Our target is a GTP-binding protein from Flavobacterium, possibly one domain of it, and our binder is a nanobody, a single antibody domain that reaches its target mostly through three loops, CDR1 to CDR3. Everything I show is computed: the structures and the effects alike come from a structure prediction model's view of the interface, and no experiment has tested them. Residues are numbered sequentially along each chain.

Target sequence: MIKKDKPDNVVFSSEHGYNASLLPYATSVGAPVIKADDLAGWKGMGLNKVKKEFESKFNELKMQYQDLIEEFQWNELVYNARFSFEPIVGEIYHLYKDADGFDFLSLIGPKEWNKEHIATFRLNSDKKWILIN

Starting design: EVQLAESGGGLVEPGGSLRLSCAASGRTSDIYLMGWGRQAPGKQRELVATITRAGNIEYVDSVKGRFTISRDNAKNTVYLQMNSLKPEDTAVYYCNALDWDDVLSGDRSWGQGTQVTVSS

The two are predicted to dock like this:
């Protein structure tokens, strides 16, 4: 789809929309009949549908990769924090930052004292910290 | 819907010991944390010790090494063994419980309290 802009004294009309959704193409009733002059439109619509599917799948993979990285970063942050106890699988722990900027875990929730809360986790059986809040 | 009943408070000399008990009744199946808080005259109530159903424990620094919390899940009862008591431990001691559903809100259920007085 190629257009050239014209100076301000020219009335410009678009005879051909290269966006399939904007074509003034009347759909006939019943079975799809593909005329010879409609084949380029059919191929363009097919290619656009394939492009959109690939873009959608790529965006899904990108989001999954970002989620994986974020999950690892949370786990790294928790394992670098200070523990005053050995965490138990299935239990819930709250991550805080102390006044010196170090991170620590506690059983005491963020609304039960005045500490800078970072996030809340549950420890699973694979020793992975699952973000809850 | 959880009721907490404390016992074991009293008057004791400095260096003495007391053992507090707290029985939970009512809807106890979802209790996650049990513990103890205390409120000295003119001060805000503070958490002292907490214990999970699986037995994980946290103390505040001022009682570490002197107080021991334990839990009997079959009896829905939590205990606080207080040793080497000091005058600054004088307070009303409150049992508490935290339901799984309230972990993020921090809305513990609290008992009526039992007085602990450490004085010569």
């Amino acid at each position: 789809m190629i257009k050239k802009d014209k100076p301000d004294n020219v009335v410009f009309s678009s005879e051909h929309g290269y966006n399939a959704s904007l074509l003034p193409y009347a759909t006939s009733v019943g079975a799809p009949v593909i005329k010879a002059d409609d084949l380029a439109g059919w191929k363009g619509m097919g290619l656009n549908k394939v492009k959109k599917e690939f873009e959608s799948k790529f965006n899904e993979l990108k989001m999954q990769y970002q989620d994986l990285i974020e999950e690892f970063q949370w786990n790294e942050l928790v394992y670098n924090a200070r523990f005053s106890f050995e965490p138990i699988v299935g239990e819930i722990y709250h991550l805080y930052k102390d006044a010196d900027g170090f991170d620590f875990l506690s059983l005491i929730g963020p609304k039960e004292w005045n500490k800078e809360h970072i996030a809340t986790f549950r420890l699973n059986s694979d020793k992975k910290w699952i973000l809850i809040n | 819907e959880v009721q907490l009943a404390e016992s074991g408070g009293g008057l004791v000399e400095p260096g003495g010991s007391l053992r507090l008990s707290c029985a939970a009744s009512g809807r106890t199946s979802d209790i996650y944390l049990m513990g103890w808080g205390r409120q000295a005259p003119g001060k805000q109530r503070e958490l002292v010790a907490t214990i999970t159903r699986a037995g994980n424990i946290e103390y505040v620094d001022s009682v570490k090494g002197r107080f021991t919390i334990s839990r009997d899940n079959a009896k829905n009862t939590v205990y606080l063994q207080m040793n080497s008591l000091k005058p600054e431990d004088t307070a009303v001691y409150y049992c508490n419980a935290l339901d799984w559903d309230d972990v993020l809100s921090g809305d513990r259920s609290w008992g009526q309290g039992t007085q602990v007085t450490v004085s010569s």

Look first at how the starting design sits. The site on the target is a set of strands with loops beside them. In the binder's CDR1, Y32 hydrogen-bonds to the backbone of the target's I92. CDR2 lies along the target's F85, I88, E91 and L107, with T52 and N56 both hydrogen-bonding to E91, and E58 reaching S106 and the backbone of L107. In CDR3, W100 and V103 rest on I92, L104 sits against T120 and N133, and R108 forms a salt bridge with E112. L47, from the binder's framework, leans on I108 and E112.

Keep that map in mind and, for each candidate, make your guess before I give the prediction.

## L98->G

The first mutation is at the start of CDR3, where the binder's L98 makes only a glancing contact with the target's E112. Glycine removes the side chain altogether.

This candidate is predicted to diminish binding by a large margin, so the starting design remains the best design so far. The model no longer settles on a clear placement for the binder, so there are no new contacts to read. So light a touch on E112 hardly explains the size of the drop. Perhaps L98 matters more within the nanobody than against the target.

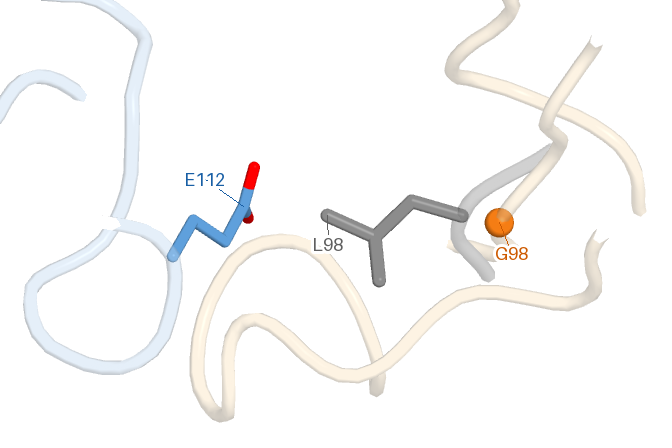
L98->G beside the target's E112, with the old side chain in gray, the new one in orange and the target in blue. These views use one predicted model apiece and draw its polar contacts as dashes; the text goes by what most predictions agree on, which may be fewer bonds.

## Y32->R

Now CDR1. Y32 hydrogen-bonds to the backbone of the target's I92, and the mutation puts a long, positively charged arginine in its place.

It ranks far worse than the best design so far, which stays unchanged. Once more the placement is lost, and R32 has no contacts we can trust. A plausible reason is that arginine gives up the aromatic ring, and its charge is a poor match for a neighbor like I92.

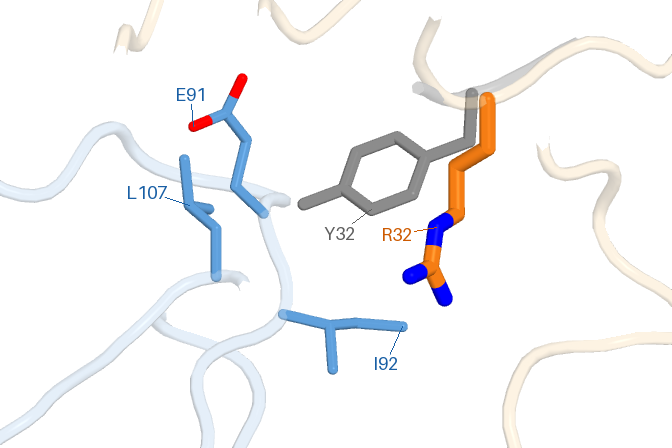
Y32->R laid onto the earlier design's pose, with the target's E91, I92 and L107.

## E58->M

E58, at the far end of CDR2, hydrogen-bonds to the target's S106 and to the backbone of L107, and also packs against S106. Methionine is similar in length but carries no charge.

The candidate is predicted to diminish binding greatly, and E58 stays. No reliable pose comes back for M58. The likely reason is polarity: methionine's side chain cannot replace the hydrogen bonds that glutamate makes here.

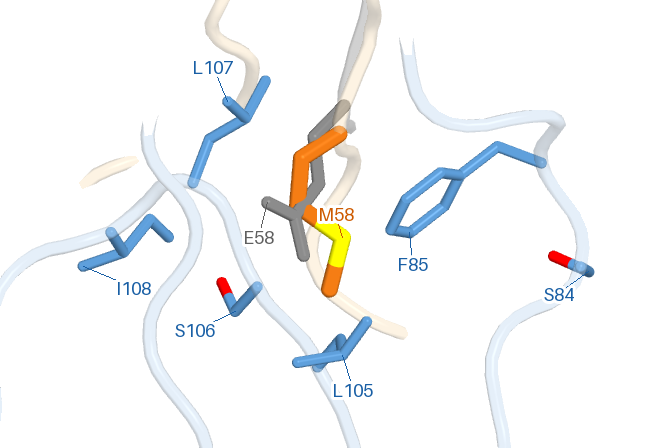
E58->M with the target's S84, F85, L105, S106, L107 and I108.

## T50->P

T50 opens CDR2 and packs on the target's L107. Here it becomes proline, which is rigid and has no hydroxyl.

This one is predicted to boost binding, and P50 is carried forward in the new best design so far. Oddly, P50 itself touches L107 and I108 only lightly, while the binder's E58 now also packs on the target's F85. The direct contacts don't account for the gain. Proline's stiffness may help hold the loop in a useful shape, but that is a guess.

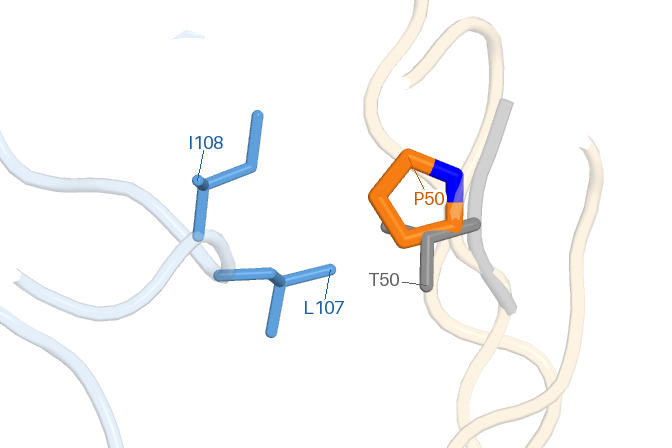
T50->P with the target's L107 and I108.

## G106->P

Late in CDR3, G106 just brushes the target's E112. Proline is again the replacement, this time for the most flexible residue there is.

The candidate ranks worse, and G106 is kept. P106 does pack on E112, but elsewhere in the loop W100 loses its packing on I92, and L104 loses T120 and N133. A rigid residue at this point may pull the rest of CDR3 off its contacts.

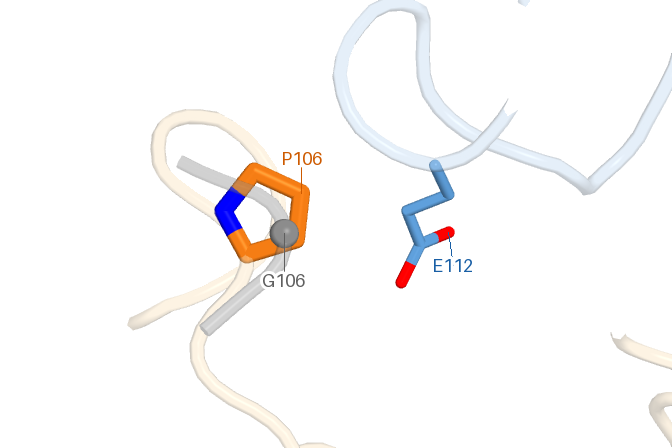
G106->P with the target's E112.

## Y32->M

Back to CDR1. In the best design so far, Y32 packs on the target's E91 and hydrogen-bonds to the backbone of I92. Methionine is uncharged and flexible, so this asks whether a greasy side chain will do.

Binding is predicted to diminish by a large margin, and the tyrosine stays. The pose is lost, as it was with arginine. Neither replacement has tyrosine's aromatic ring and hydroxyl together, which is probably what this position needs.

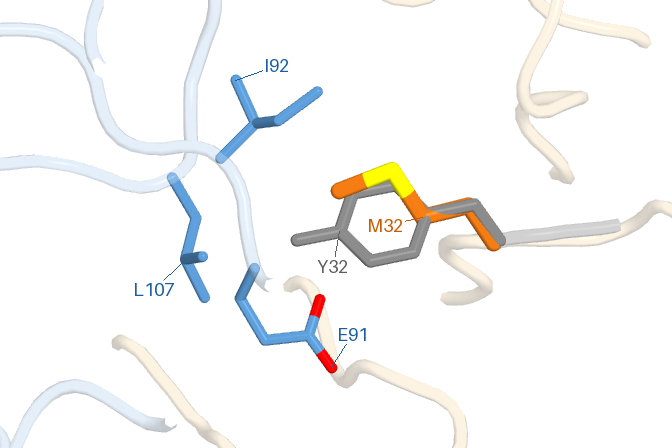
Y32->M with the target's E91, I92 and L107.

## N56->V

N56, in CDR2, looks busy. It packs on the target's F85 and I88, and hydrogen-bonds to E91, to Y93 and to the backbone of E86. Valine can make none of those hydrogen bonds.

Even so, the candidate is predicted to boost binding and becomes the best design so far, with V56 joining P50. V56 keeps the packing on F85 and I88. Around it, P50 and E58 now pack on L107, and the backbone of A54 hydrogen-bonds to E91. Valine's greasy side chain probably suits F85 and I88 better than a polar one does.

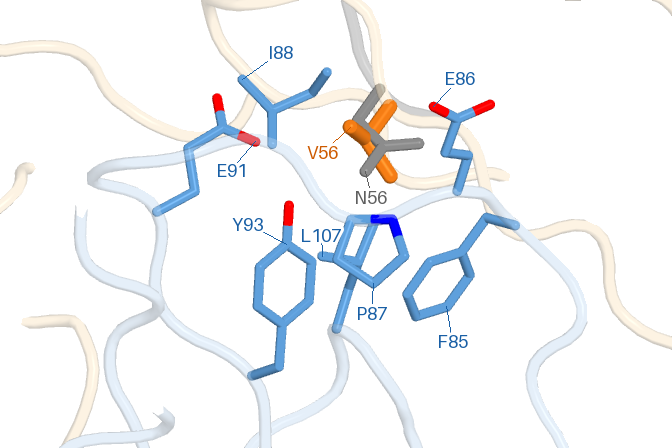
N56->V with the target's F85, E86, P87, I88, E91, Y93 and L107.

## V103->S

In CDR3, V103 packs on the target's I92. Serine is of similar size, but polar.

The candidate ranks far worse, and V103 remains. S103 only grazes I92. W100 loses its packing on E91, E58 its packing on L107, and A54 its backbone hydrogen bond to E91, while V56 and L104 pick up L107 and I132. The likely reason is simple: a polar hydroxyl is a poor partner for isoleucine.

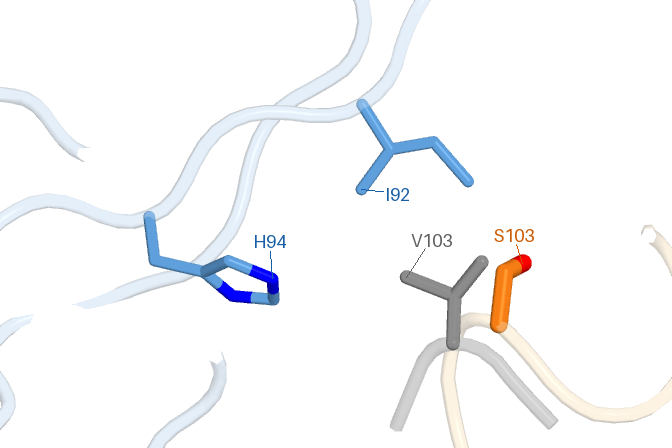
V103->S with the target's I92 and H94.

## T52->S, G106->E and R108->S

Three mutations arrive together. T52 hydrogen-bonds to the target's E91 and packs on E91 and L107. G106 lightly touches E112. R108 packs on E112 and forms a salt bridge with it.

Together they are predicted to diminish binding, and none is carried forward. S52 keeps the hydrogen bond but loses the packing. E106 gains packing on G109, P110 and K111 and a hydrogen bond to the backbone of K111, yet it sits near E112, another negative charge. S108 has no charge with which to replace the salt bridge. That loss of charge pairing is a reasonable suspect, but the trio can't be separated.

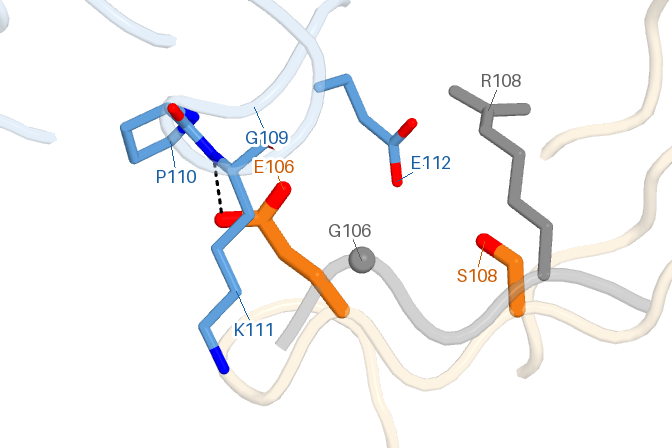
G106->E and R108->S with the target's G109, P110, K111 and E112.

## G106->V

G106 on its own again, still only skimming E112, now becomes valine, which is greasy and bulkier than glycine.

This ranks far worse than the best design so far, so the glycine survives. V106 packs on G109 and E112, but E58 loses L107 and W100 loses E91. As with proline, local contact is gained while packing elsewhere slips. Perhaps the loop simply needs glycine's small size and freedom here.

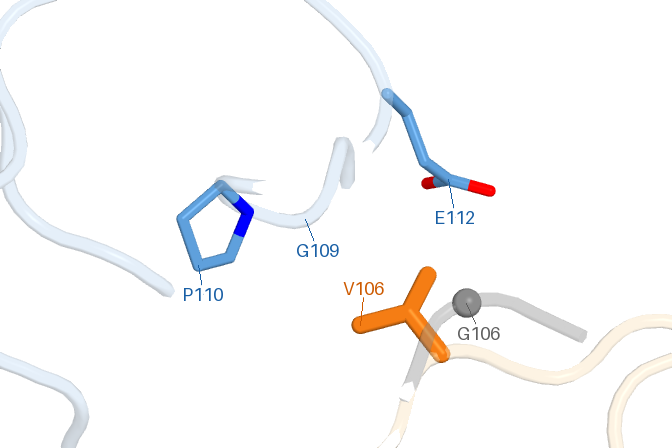
G106->V with the target's G109, P110 and E112.

## I57->D

I57, in CDR2, lightly touches the target's S84, F85 and L107. Aspartate swaps a greasy side chain for a charged one.

The predicted effect is about nil, and the best design so far stays as it is. D57 still skims F85 and L107, though W100 gives up its packing on E91. A position with so little contact probably has little to lose.

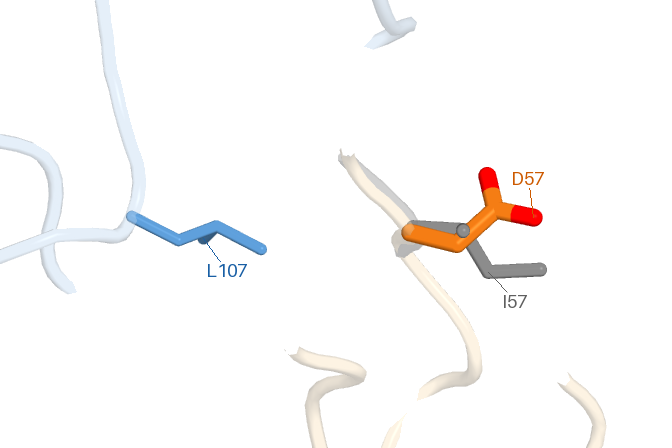
I57->D with the target's L107.

## A54->Y, V103->S and S105->K

Another trio. A54, in CDR2, packs on the target's I88 and E91, and its backbone hydrogen-bonds to E91. V103 packs on I92, and S105 barely reaches K111.

The combination is predicted to diminish binding greatly, and all three are dropped. Y54 keeps the packing but not the backbone hydrogen bond, K105 still only brushes K111, and W100 loses both E91 and I92. V103->S was just as damaging alone, so it probably accounts for much of this. The other two remain unjudged.

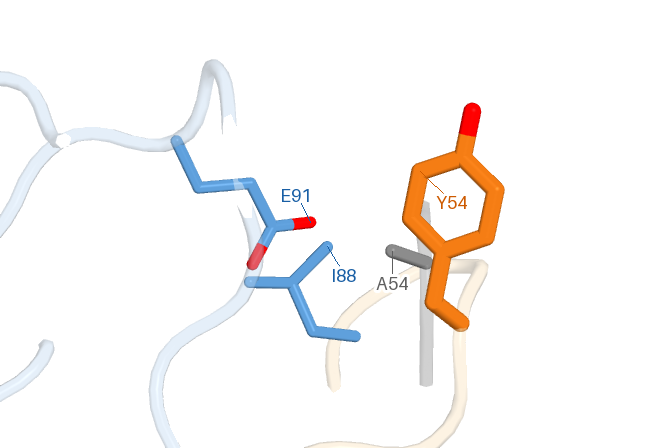
A54->Y with the target's I88 and E91.

## R53->E

R53, in CDR2, lies close to the target's E91 but hardly touches it. The mutation reverses its charge, setting glutamate near glutamate.

Against simple charge logic, the candidate ranks better, and E53 enters the best design so far. The new residue touches E91 just as lightly as the old one. The contacts don't explain the gain, so I'll leave it unexplained.

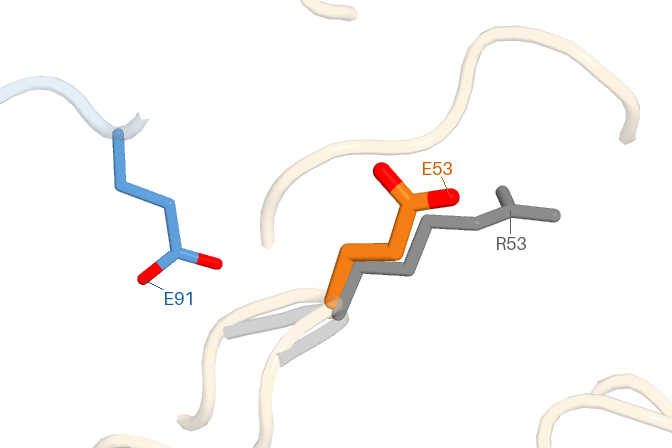
R53->E with the target's E91.

## T52->N

T52 hydrogen-bonds to the target's E91 and packs on E91 and L107. Asparagine is also polar, but a little larger.

It ranks far worse, and the threonine stays. N52 keeps the packing but loses the hydrogen bond. A54's backbone hydrogen bond to E91 goes too, as does W100's packing there, and E53 now presses against E91 with like charge. Losing the polar link to E91 is the likeliest cause.

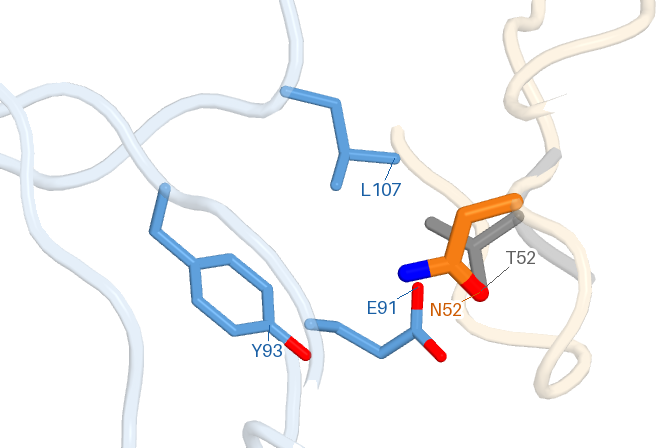
T52->N with the target's E91, Y93 and L107.

## W100->Y

W100, in CDR3, packs on the target's E91 and I92. Tyrosine is also aromatic, but smaller.

Binding is predicted to diminish, and the tryptophan is retained. Y100 makes no lasting contact with the target. The smaller ring probably can't cover the surface that tryptophan does.

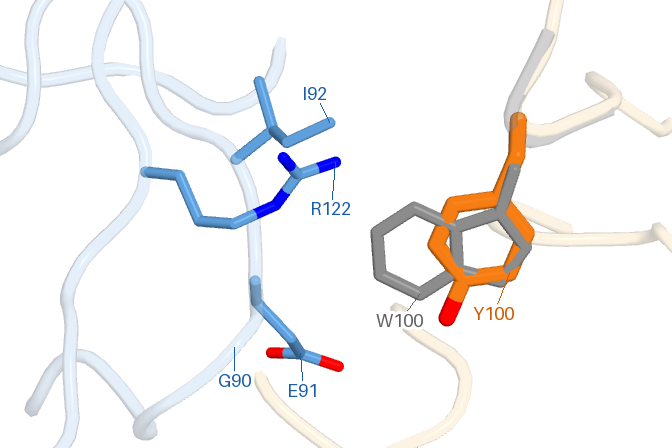
W100->Y with the target's G90, E91, I92 and R122.

## E53->P, L104->M and S105->N

Three at once again. E53 lightly touches the target's E91, L104 packs on T120 and N133, and S105 skims K111.

This set is predicted to boost binding, and all three mutations go into the new best design so far. M104 keeps T120 and N133 and adds P110, while P53 and N105 touch as lightly as their predecessors. L33, in CDR1, gains L107, though A54 no longer packs on E91. Methionine's longer, flexible side chain may help, but no candidate tests it alone.

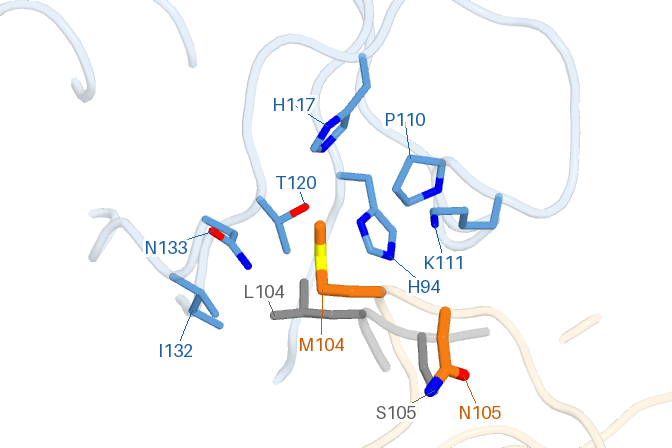
L104->M and S105->N with the target's H94, P110, K111, H117, T120, I132 and N133.

## L98->W

We return to L98, which in the best design so far has no steady contact with the target. Tryptophan is much larger.

The candidate ranks far worse, and leucine is kept. Yet W98 packs on E112 and hydrogen-bonds to it. L47 also gains E112 and V56 gains L107, while L33 loses L107 and W100 loses E91. New contacts here don't bring a better prediction. Glycine failed too, so the size of leucine may be what suits this spot.

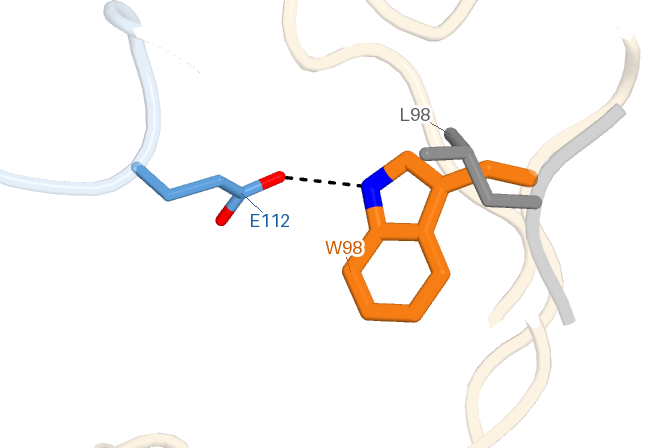
L98->W with the target's E112.

## Where the design ends up

The best design overall carries T50->P, R53->P, N56->V, L104->M and S105->N, and is predicted to bind far better than the starting design.

Final design: EVQLAESGGGLVEPGGSLRLSCAASGRTSDIYLMGWGRQAPGKQRELVAPITPAGVIEYVDSVKGRFTISRDNAKNTVYLQMNSLKPEDTAVYYCNALDWDDVMNGDRSWGQGTQVTVSS

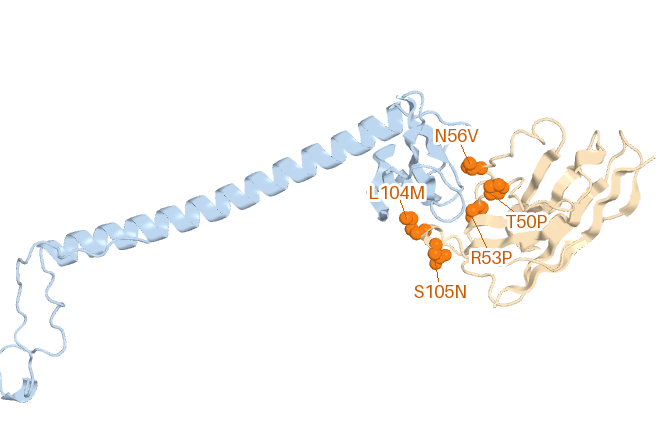
The whole final complex, target in pale blue and binder in pale orange, with the side chains that differ from the start as orange spheres.

## What this target wants from a binder

The predictions favor an aromatic pair on the target's E91 and I92: tyrosine at 32, where arginine and methionine both fail, and tryptophan at 100, where even tyrosine falls short. Beside them, 103 should stay greasy to meet I92.

In CDR2, the predictions favor threonine at 52, to hydrogen-bond and pack on E91, and glutamate at 58, to hydrogen-bond with S106 and the backbone of L107. Position 56 does better greasy, against F85 and I88. Proline helps at 50, for reasons the contacts don't show. Position 53 tolerates change, and its proline was judged only in company.

In CDR3, keep glycine at 106, since no replacement there ranked better, and leucine at 98. Methionine at 104 looks promising against P110, T120 and N133, but it too came with partners. Arginine at 108 pairs sensibly with E112, though its loss was never tested alone.

Above all, avoid chasing one extra contact at the loop's expense. At 98 and 106, side chains that touched more of the target were still predicted to bind worse.